The target is thioredoxin from Flavobacteriaceae.

Target sequence: MTKFEALIQSDQFVLVDFFATWCGPCQMQAPVLEEVKATLKDEITIIKIDVDKNQALTAQYSTQYNMRGVPTLMLFRQGKLLWKQSGYTDKQTLLYQFDQFKNKY

Starting nanobody, numbered sequentially along the chain: EVQLVESGGGLVQPGRSLTLSCAASGFSSSEGLAGWYRQAPGKQRELVAAINREGTYYADSVKGRFTISRDNAKNSIYLQMNSLRPEDTALYYCARLLLNHGGRFENYWGQGTQVTVSS

Predicted structure:
Amino acid sequence: MTKFEALIQSDQFVLVDFFATWCGPCQMQAPVLEEVKATLKDEITIIKIDVDKNQALTAQYSTQYNMRGVPTLMLFRQGKLLWKQSGYTDKQTLLYQFDQFKNKY
Amino acid sequence: EVQLVESGGGLVQPGRSLTLSCAASGFSSSEGLAGWYRQAPGKQRELVAAINREGTYYADSVKGRFTISRDNAKNSIYLQMNSLRPEDTALYYCARLLLNHGGRFENYWGQGTQVTVSS
Repeated sequence: MTKFEALIQSDQFVLVDFFATWCGPCQMQAPVLEEVKATLKDEITIIKIDVDKNQALTAQYSTQYNMRGVPTLMLFRQGKLLWKQSGYTDKQTLLYQFDQFKNKY
Repeated sequence: EVQLVESGGGLVQPGRSLTLSCAASGFSSSEGLAGWYRQAPGKQRELVAAINREGTYYADSVKGRFTISRDNAKNSIYLQMNSLRPEDTALYYCARLLLNHGGRFENYWGQGTQVTVSS
């Protein structure tokens, strides 16, 4: 089991950012995720996946979770996909969505 | 028009070998991931093997038995399947995954070729 797979299966809330380095909206997403991490600290673990460097993993997740492009954010806990969002997502939206799922799980 | 055409499937006895072929047409680029997926009855489609410019990937269930290769001149990929087992029985799909300039994935699938491993 890879480190990535182990984190996805854990009790932690893991937010995965599928991105490409050349993608403008992905570049805008990166500083937002830094702010979310600063706000939520240990409540969330954030992993960034460069789709150009992780093509097999990207193909697996694209098929399993119908990922259509970058950026795509996926929130996992205990191997379950809790939330998925295509496209740029601002800080306020991310914090709101996380709060909704934290209260349910 | 992008087309992927698989061939080479069939009925074989356990322990035997098959070679699957996939010819591609209509592609303007050889970039991205090329691979083989399979789907057994009642199961989800799974990635079996893949190849890109950086290397190859194999699912754990096929490592050491299956080998993916490509021939860029023929715009084709191949799957050599050795030591076949009944659990390898599935419809095998050739696939290409490309990331376009707008950040959207383009997934292309063939229609599939059946591999049946039975006594």

All structures and binding effects described here were predicted by computation, and none was measured.

In round 1, the binder edits N52R, Y57F and F105D were judged likely to harm binding relative to the starting design, which remained the baseline. The variant could not be placed reliably on the target. In the baseline, binder N52 and Y57 in CDR2 hydrogen-bonded to target Q55 and Q60, respectively, while F105 in CDR3 lay against target V51, T58, M67, R68 and G69. Phenylalanine lacks tyrosine's hydrogen-bonding hydroxyl, and aspartate is costly to bury in place of a ring, so several edits may have hurt.

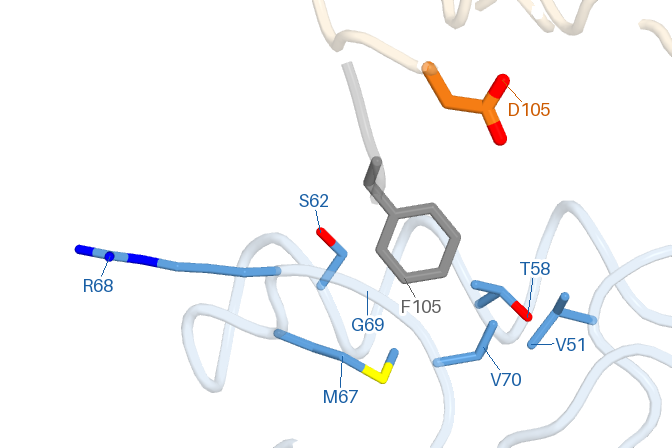
F105D is overlaid on the baseline pose near target V51, T58 and M67, with the old side chain gray, the new one orange and target residues blue. These views use one predicted model apiece and draw its polar contacts as dashes; some don't hold up in repeat predictions, and the text doesn't count them.

Round 2 brought L97F, H101R and G103L into CDR3, and by the model's reckoning this variant bound more strongly. Binder L97 had touched only target A59, whereas F97 also reached T58 and S62 on that helix. Binder L103 kept glycine's backbone hydrogen bond to target V70 and added packing against W22, C23, P25 and V70. Binder residue 101 merely grazed target W22 either way. The added nonpolar contact plausibly outweighed the loss of binder Y37's contacts with target A59 and T63. All three edits were carried forward.

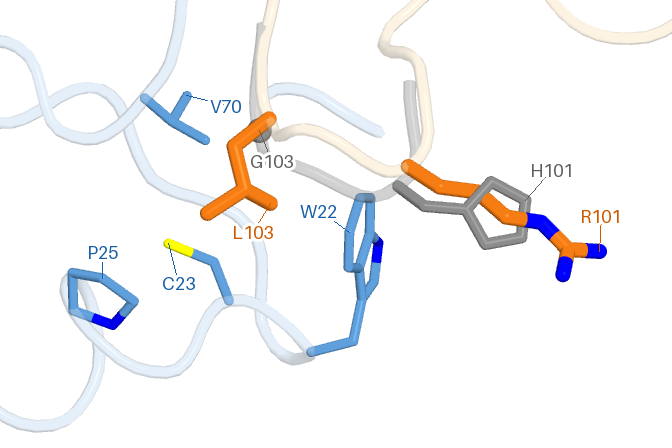
G103L and H101R are shown with target W22, C23, P25 and V70.

With Y57R, L103F and F105W in round 3, the complex was expected to be much less stable. No dependable arrangement emerged. Arginine may have been a poor substitute for the ring resting on target A56, and the larger rings at binder 103 and 105 may have crowded surfaces that were already covered.

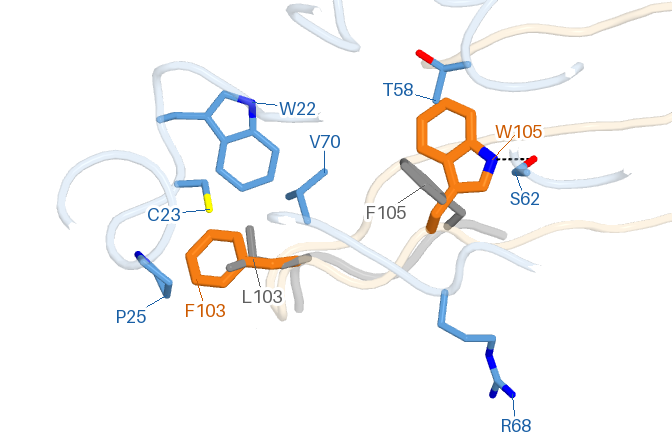
F105W and L103F appear beside target W22, P25, T58, R68 and V70.

Round 4 tried N52D, F97N and L103G, and predicted affinity fell sharply. The new contacts were uncertain, but glycine removed the side chain covering target W22 and P25, and asparagine offered the helix around target A59 a small polar group instead of a ring. Lost packing was one possible cause.

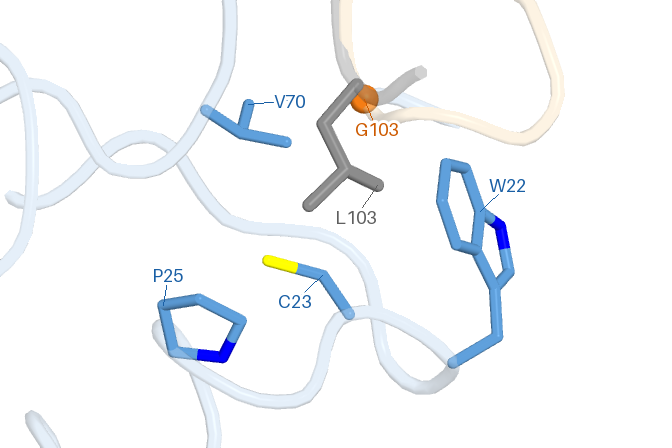
L103G is shown with target W22, C23, P25 and V70.

Round 5 set R101K, R104P and F105P against the baseline, and the predicted advantage lay heavily with the baseline. The variant's position was unresolved. Binder F105 had shared a backbone hydrogen bond with target R68. Proline has no amide hydrogen and restricts the backbone, so two in succession could have disrupted this pairing, outweighing any relief from removing binder R104's positive charge near target R68.

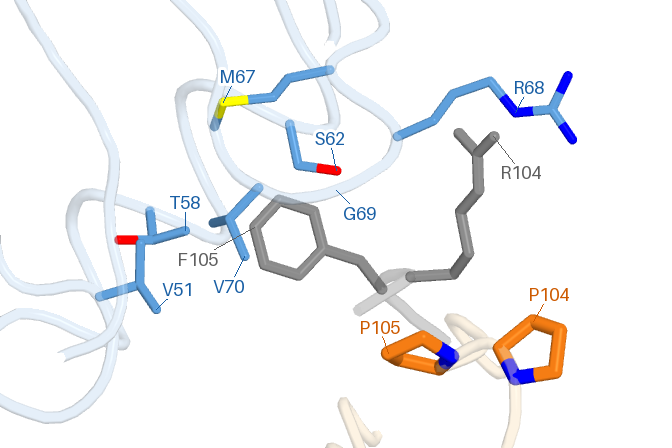
F105P and R104P are overlaid on the baseline pose near target M67, R68 and G69.

In round 6, N52D and F97D were likely to be very detrimental to binding. The model offered no trustworthy geometry. Aspartate at binder 97 would have traded a broad contact with target T58, A59 and S62 for a charge that prefers water, though its effect could not be separated from that of N52D.

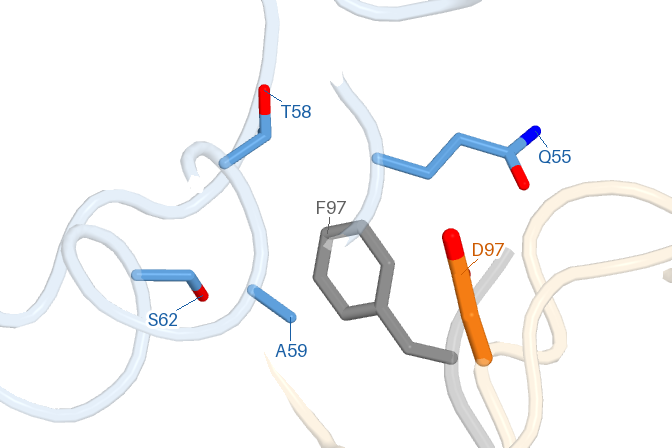
F97D is overlaid on the baseline pose near target T58, A59 and S62.

Round 7 combined N52Y, Y57V and L103I, which the model rated a far weaker binder. Its placement was doubtful. Tyrosine may have been too large to keep the hydrogen bond to target Q55, while valine and isoleucine, which branch close to the backbone, may have fitted poorly against target A56 and W22, respectively.

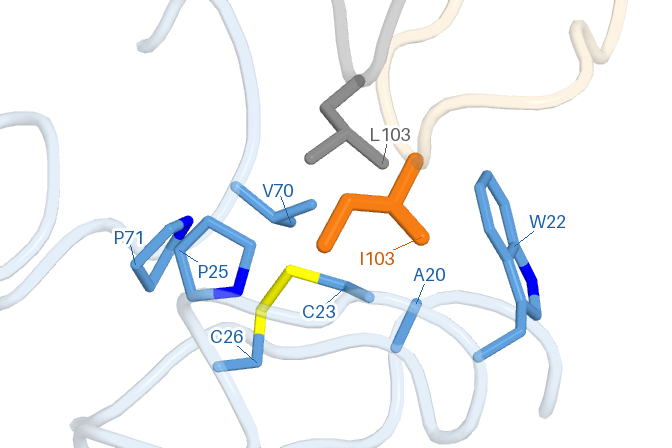
L103I is overlaid on the baseline pose near target W22, C23, P25 and V70.

Once the binder acquired Y57F, L99Y and F105M in round 8, the complex was predicted to be far less stable. No clear binding mode remained. Binder L99 had rested on target W22 and V70, where tyrosine may have been too bulky, and flexible methionine may have been a poor replacement for the flat face of binder F105.

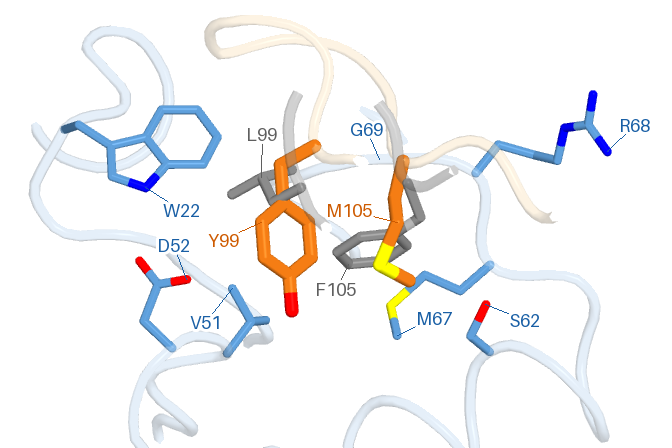
F105M and L99Y appear with target W22, V51, M67 and R68.

Round 9 made N52D and N107T, and predicted affinity dropped steeply. Binder N52 and N107 had hydrogen-bonded to target Q55 and S62, respectively, and the variant's contacts could not be established. Aspartate lacks asparagine's side-chain donor and threonine has a shorter reach, so either bond may have suffered.

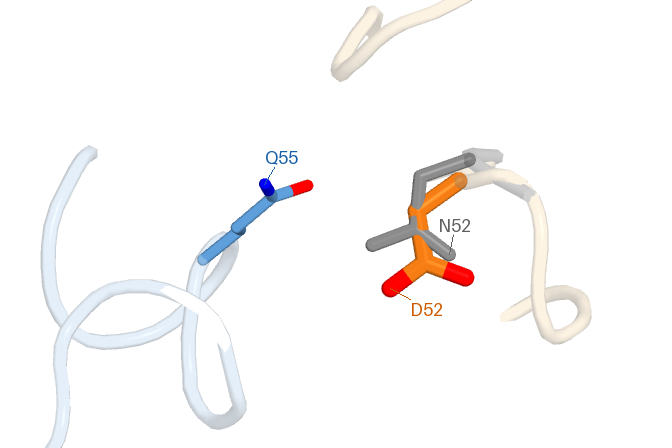
N52D is overlaid on the baseline pose beside target Q55.

Round 10 compared N52T, F97T and L103I with the baseline, and the prediction strongly favored the baseline. Without a reliable structure, the cause stayed open. Threonine at binder 97 was probably too small to span target T58 to S62, and the other edits may have disturbed contacts with target Q55 and W22.

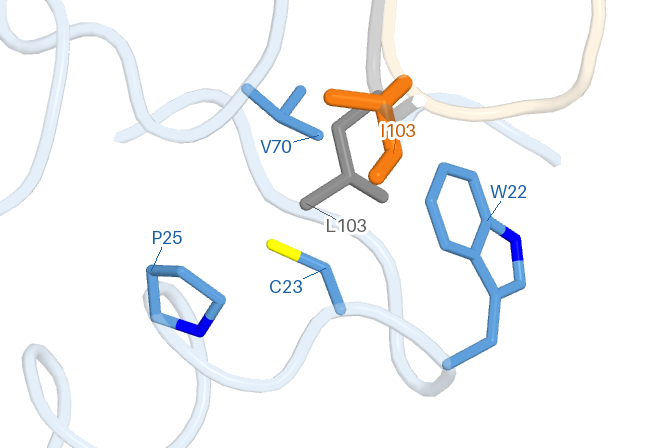
L103I is shown with target W22, C23, P25 and V70.

In round 11, F97D and F105W were likely to damage binding severely. The variant found no convincing fit. Both binder phenylalanines had touched target T58, so putting a charge at one position and extra bulk at the other may have spoiled a shared patch.

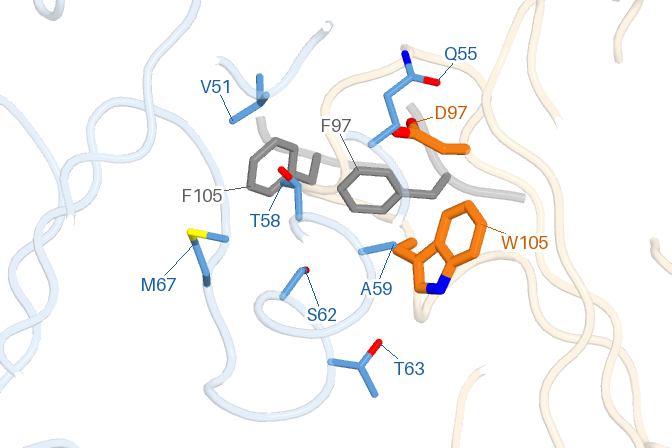
F105W and F97D are overlaid on the baseline pose near target T58, A59, S62 and M67.

Round 12 introduced S28T, Y57W and L103G, and the model reckoned this a far stronger binder. Binder Y57 had by then rested only on target A56, whereas the broader W57 also covered Q60. Binder Y37, in the framework, regained its hydrogen bond and packing with target T63. Binder G103 gave up leucine's packing but kept the backbone bond to target V70, and binder residue 28 made no lasting contact either way. Tryptophan's larger surface was a plausible contributor, although it was not tested alone. This variant became the baseline.

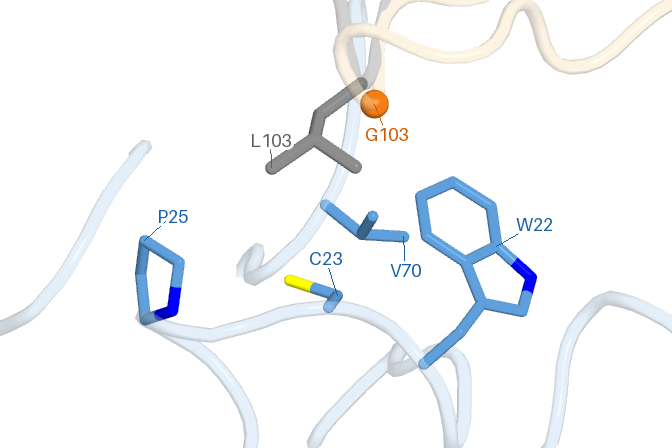
L103G appears beside target W22, C23, P25 and V70.

With G32H, N52M and L99I in round 13, the complex was expected to be less stable. Binder M52 exchanged the hydrogen bond to target Q55 for packing on A56. Binder I99 kept target W22 but touched V51 instead of V70, and binder residue 32 still only brushed target Q55. Binder Y37 lost its hydrogen bond to target T63, and binder F105 its contact with target V51. New hydrogen bonds from binder L33 and Q44 to target Q55 and Q64 apparently did not compensate.

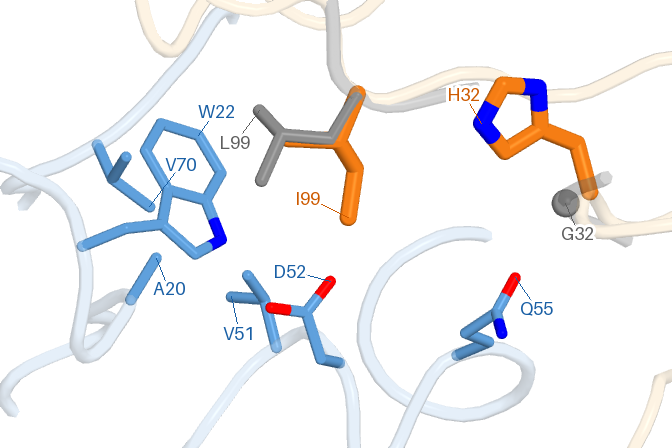
L99I and G32H are shown with target W22, V51, Q55 and V70.

Round 14 applied W57Y and G103L, and predicted affinity went far down. Binder L103 again covered the patch around target W22, but binder Y57 held no steady contact with the target. Binder Y37 also let go of target T63, and binder L47 of target A56. Together these losses suggested a weakened hold on the helix.

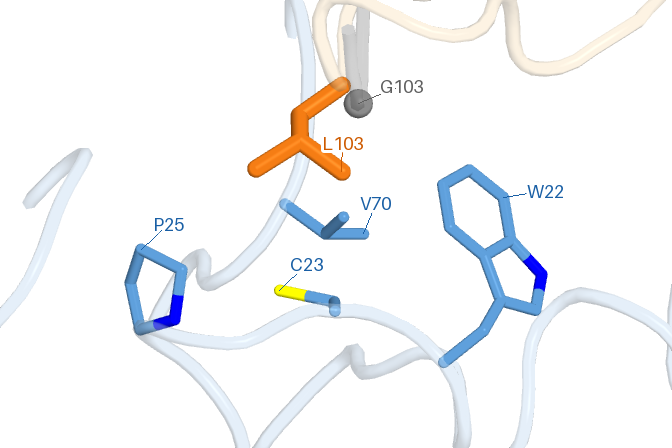
G103L is shown with target W22, C23, P25 and V70.

Round 15 weighed S29L and G103L against the baseline, and the predicted advantage went to the variant, which became the new baseline. Binder L103 added packing on target W22, C23, P25 and V70, while binder Y37 again lost target T63. Binder residue 29 made no consistent contact before or after, so the packing was the likelier cause, though S29L could have acted indirectly. The contrast with round 14 pointed to the loss of W57 as that round's main problem.

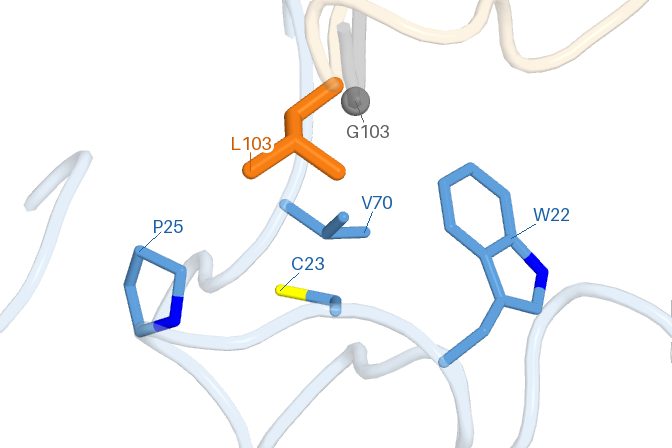
G103L appears beside target W22, C23, P25 and V70.

In round 16, L33T and L103Y were likely to be strongly detrimental to binding. In CDR1, binder T33 gained a hydrogen bond to target Q55 but lost leucine's packing on A56. Binder Y103 touched the same residues as leucine had, and binder F97 lost contact with target S62. Poorer helix packing may have contributed, but the contacts did not explain so large a drop.

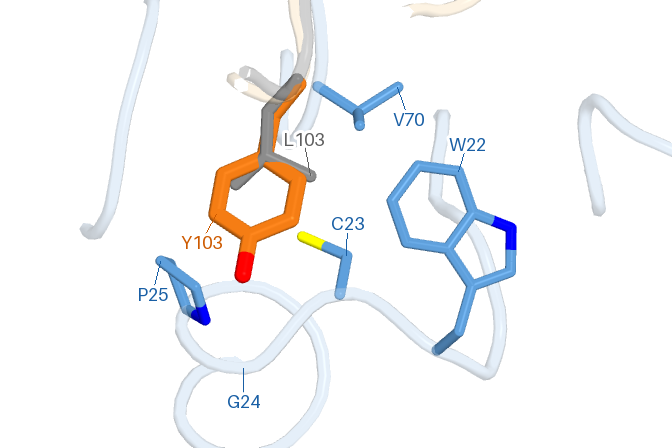
L103Y is shown with target W22, C23, G24, P25 and V70.

The best design came from round 15 and was predicted to bind far better than the start. It carried S28T, S29L, Y57W, L97F, H101R and G103L.

Final sequence: EVQLVESGGGLVQPGRSLTLSCAASGFTLSEGLAGWYRQAPGKQRELVAAINREGTWYADSVKGRFTISRDNAKNSIYLQMNSLRPEDTALYYCARFLLNRGLRFENYWGQGTQVTVSS

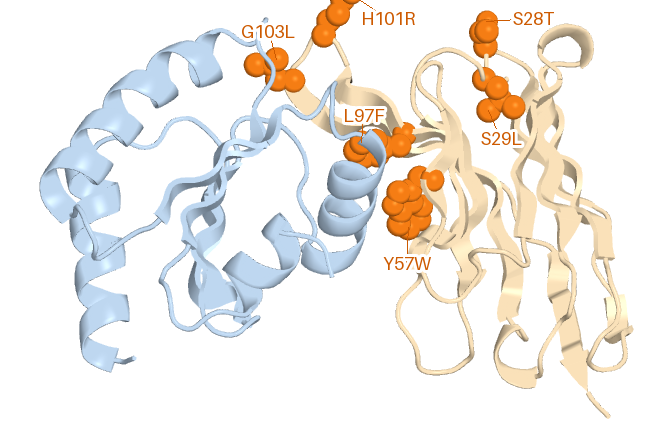
The whole final complex shows the target in pale blue and the binder in pale orange, with side chains that differ from the start as orange spheres.

Overall, the predictions favored a binder that covered both the target's helix and its neighboring loops with well-fitted nonpolar side chains. Along the helix, they favored aromatic rings, with binder W57 on target A56 and Q60 and binder F97 on target T58, A59 and S62. Binder L33 and L47 added packing, and binder N52 supplied a neutral hydrogen-bonding partner for target Q55. At the loops, they favored binder L99 and L103 around target W22 and V70, and binder F105 against target M67 to G69, with backbone bonds from binder 103 and 105 to target V70 and R68. Glycine was tolerated at binder 103 in a design carrying W57.

The predictions disfavored variants with small polar or charged residues at binder 97, prolines at 104 and 105, isoleucine or aromatic rings at 103, or any tested replacement of N52, L99 or F105. Because every round combined edits, these cautions rested on whole variants, with no substitution judged alone.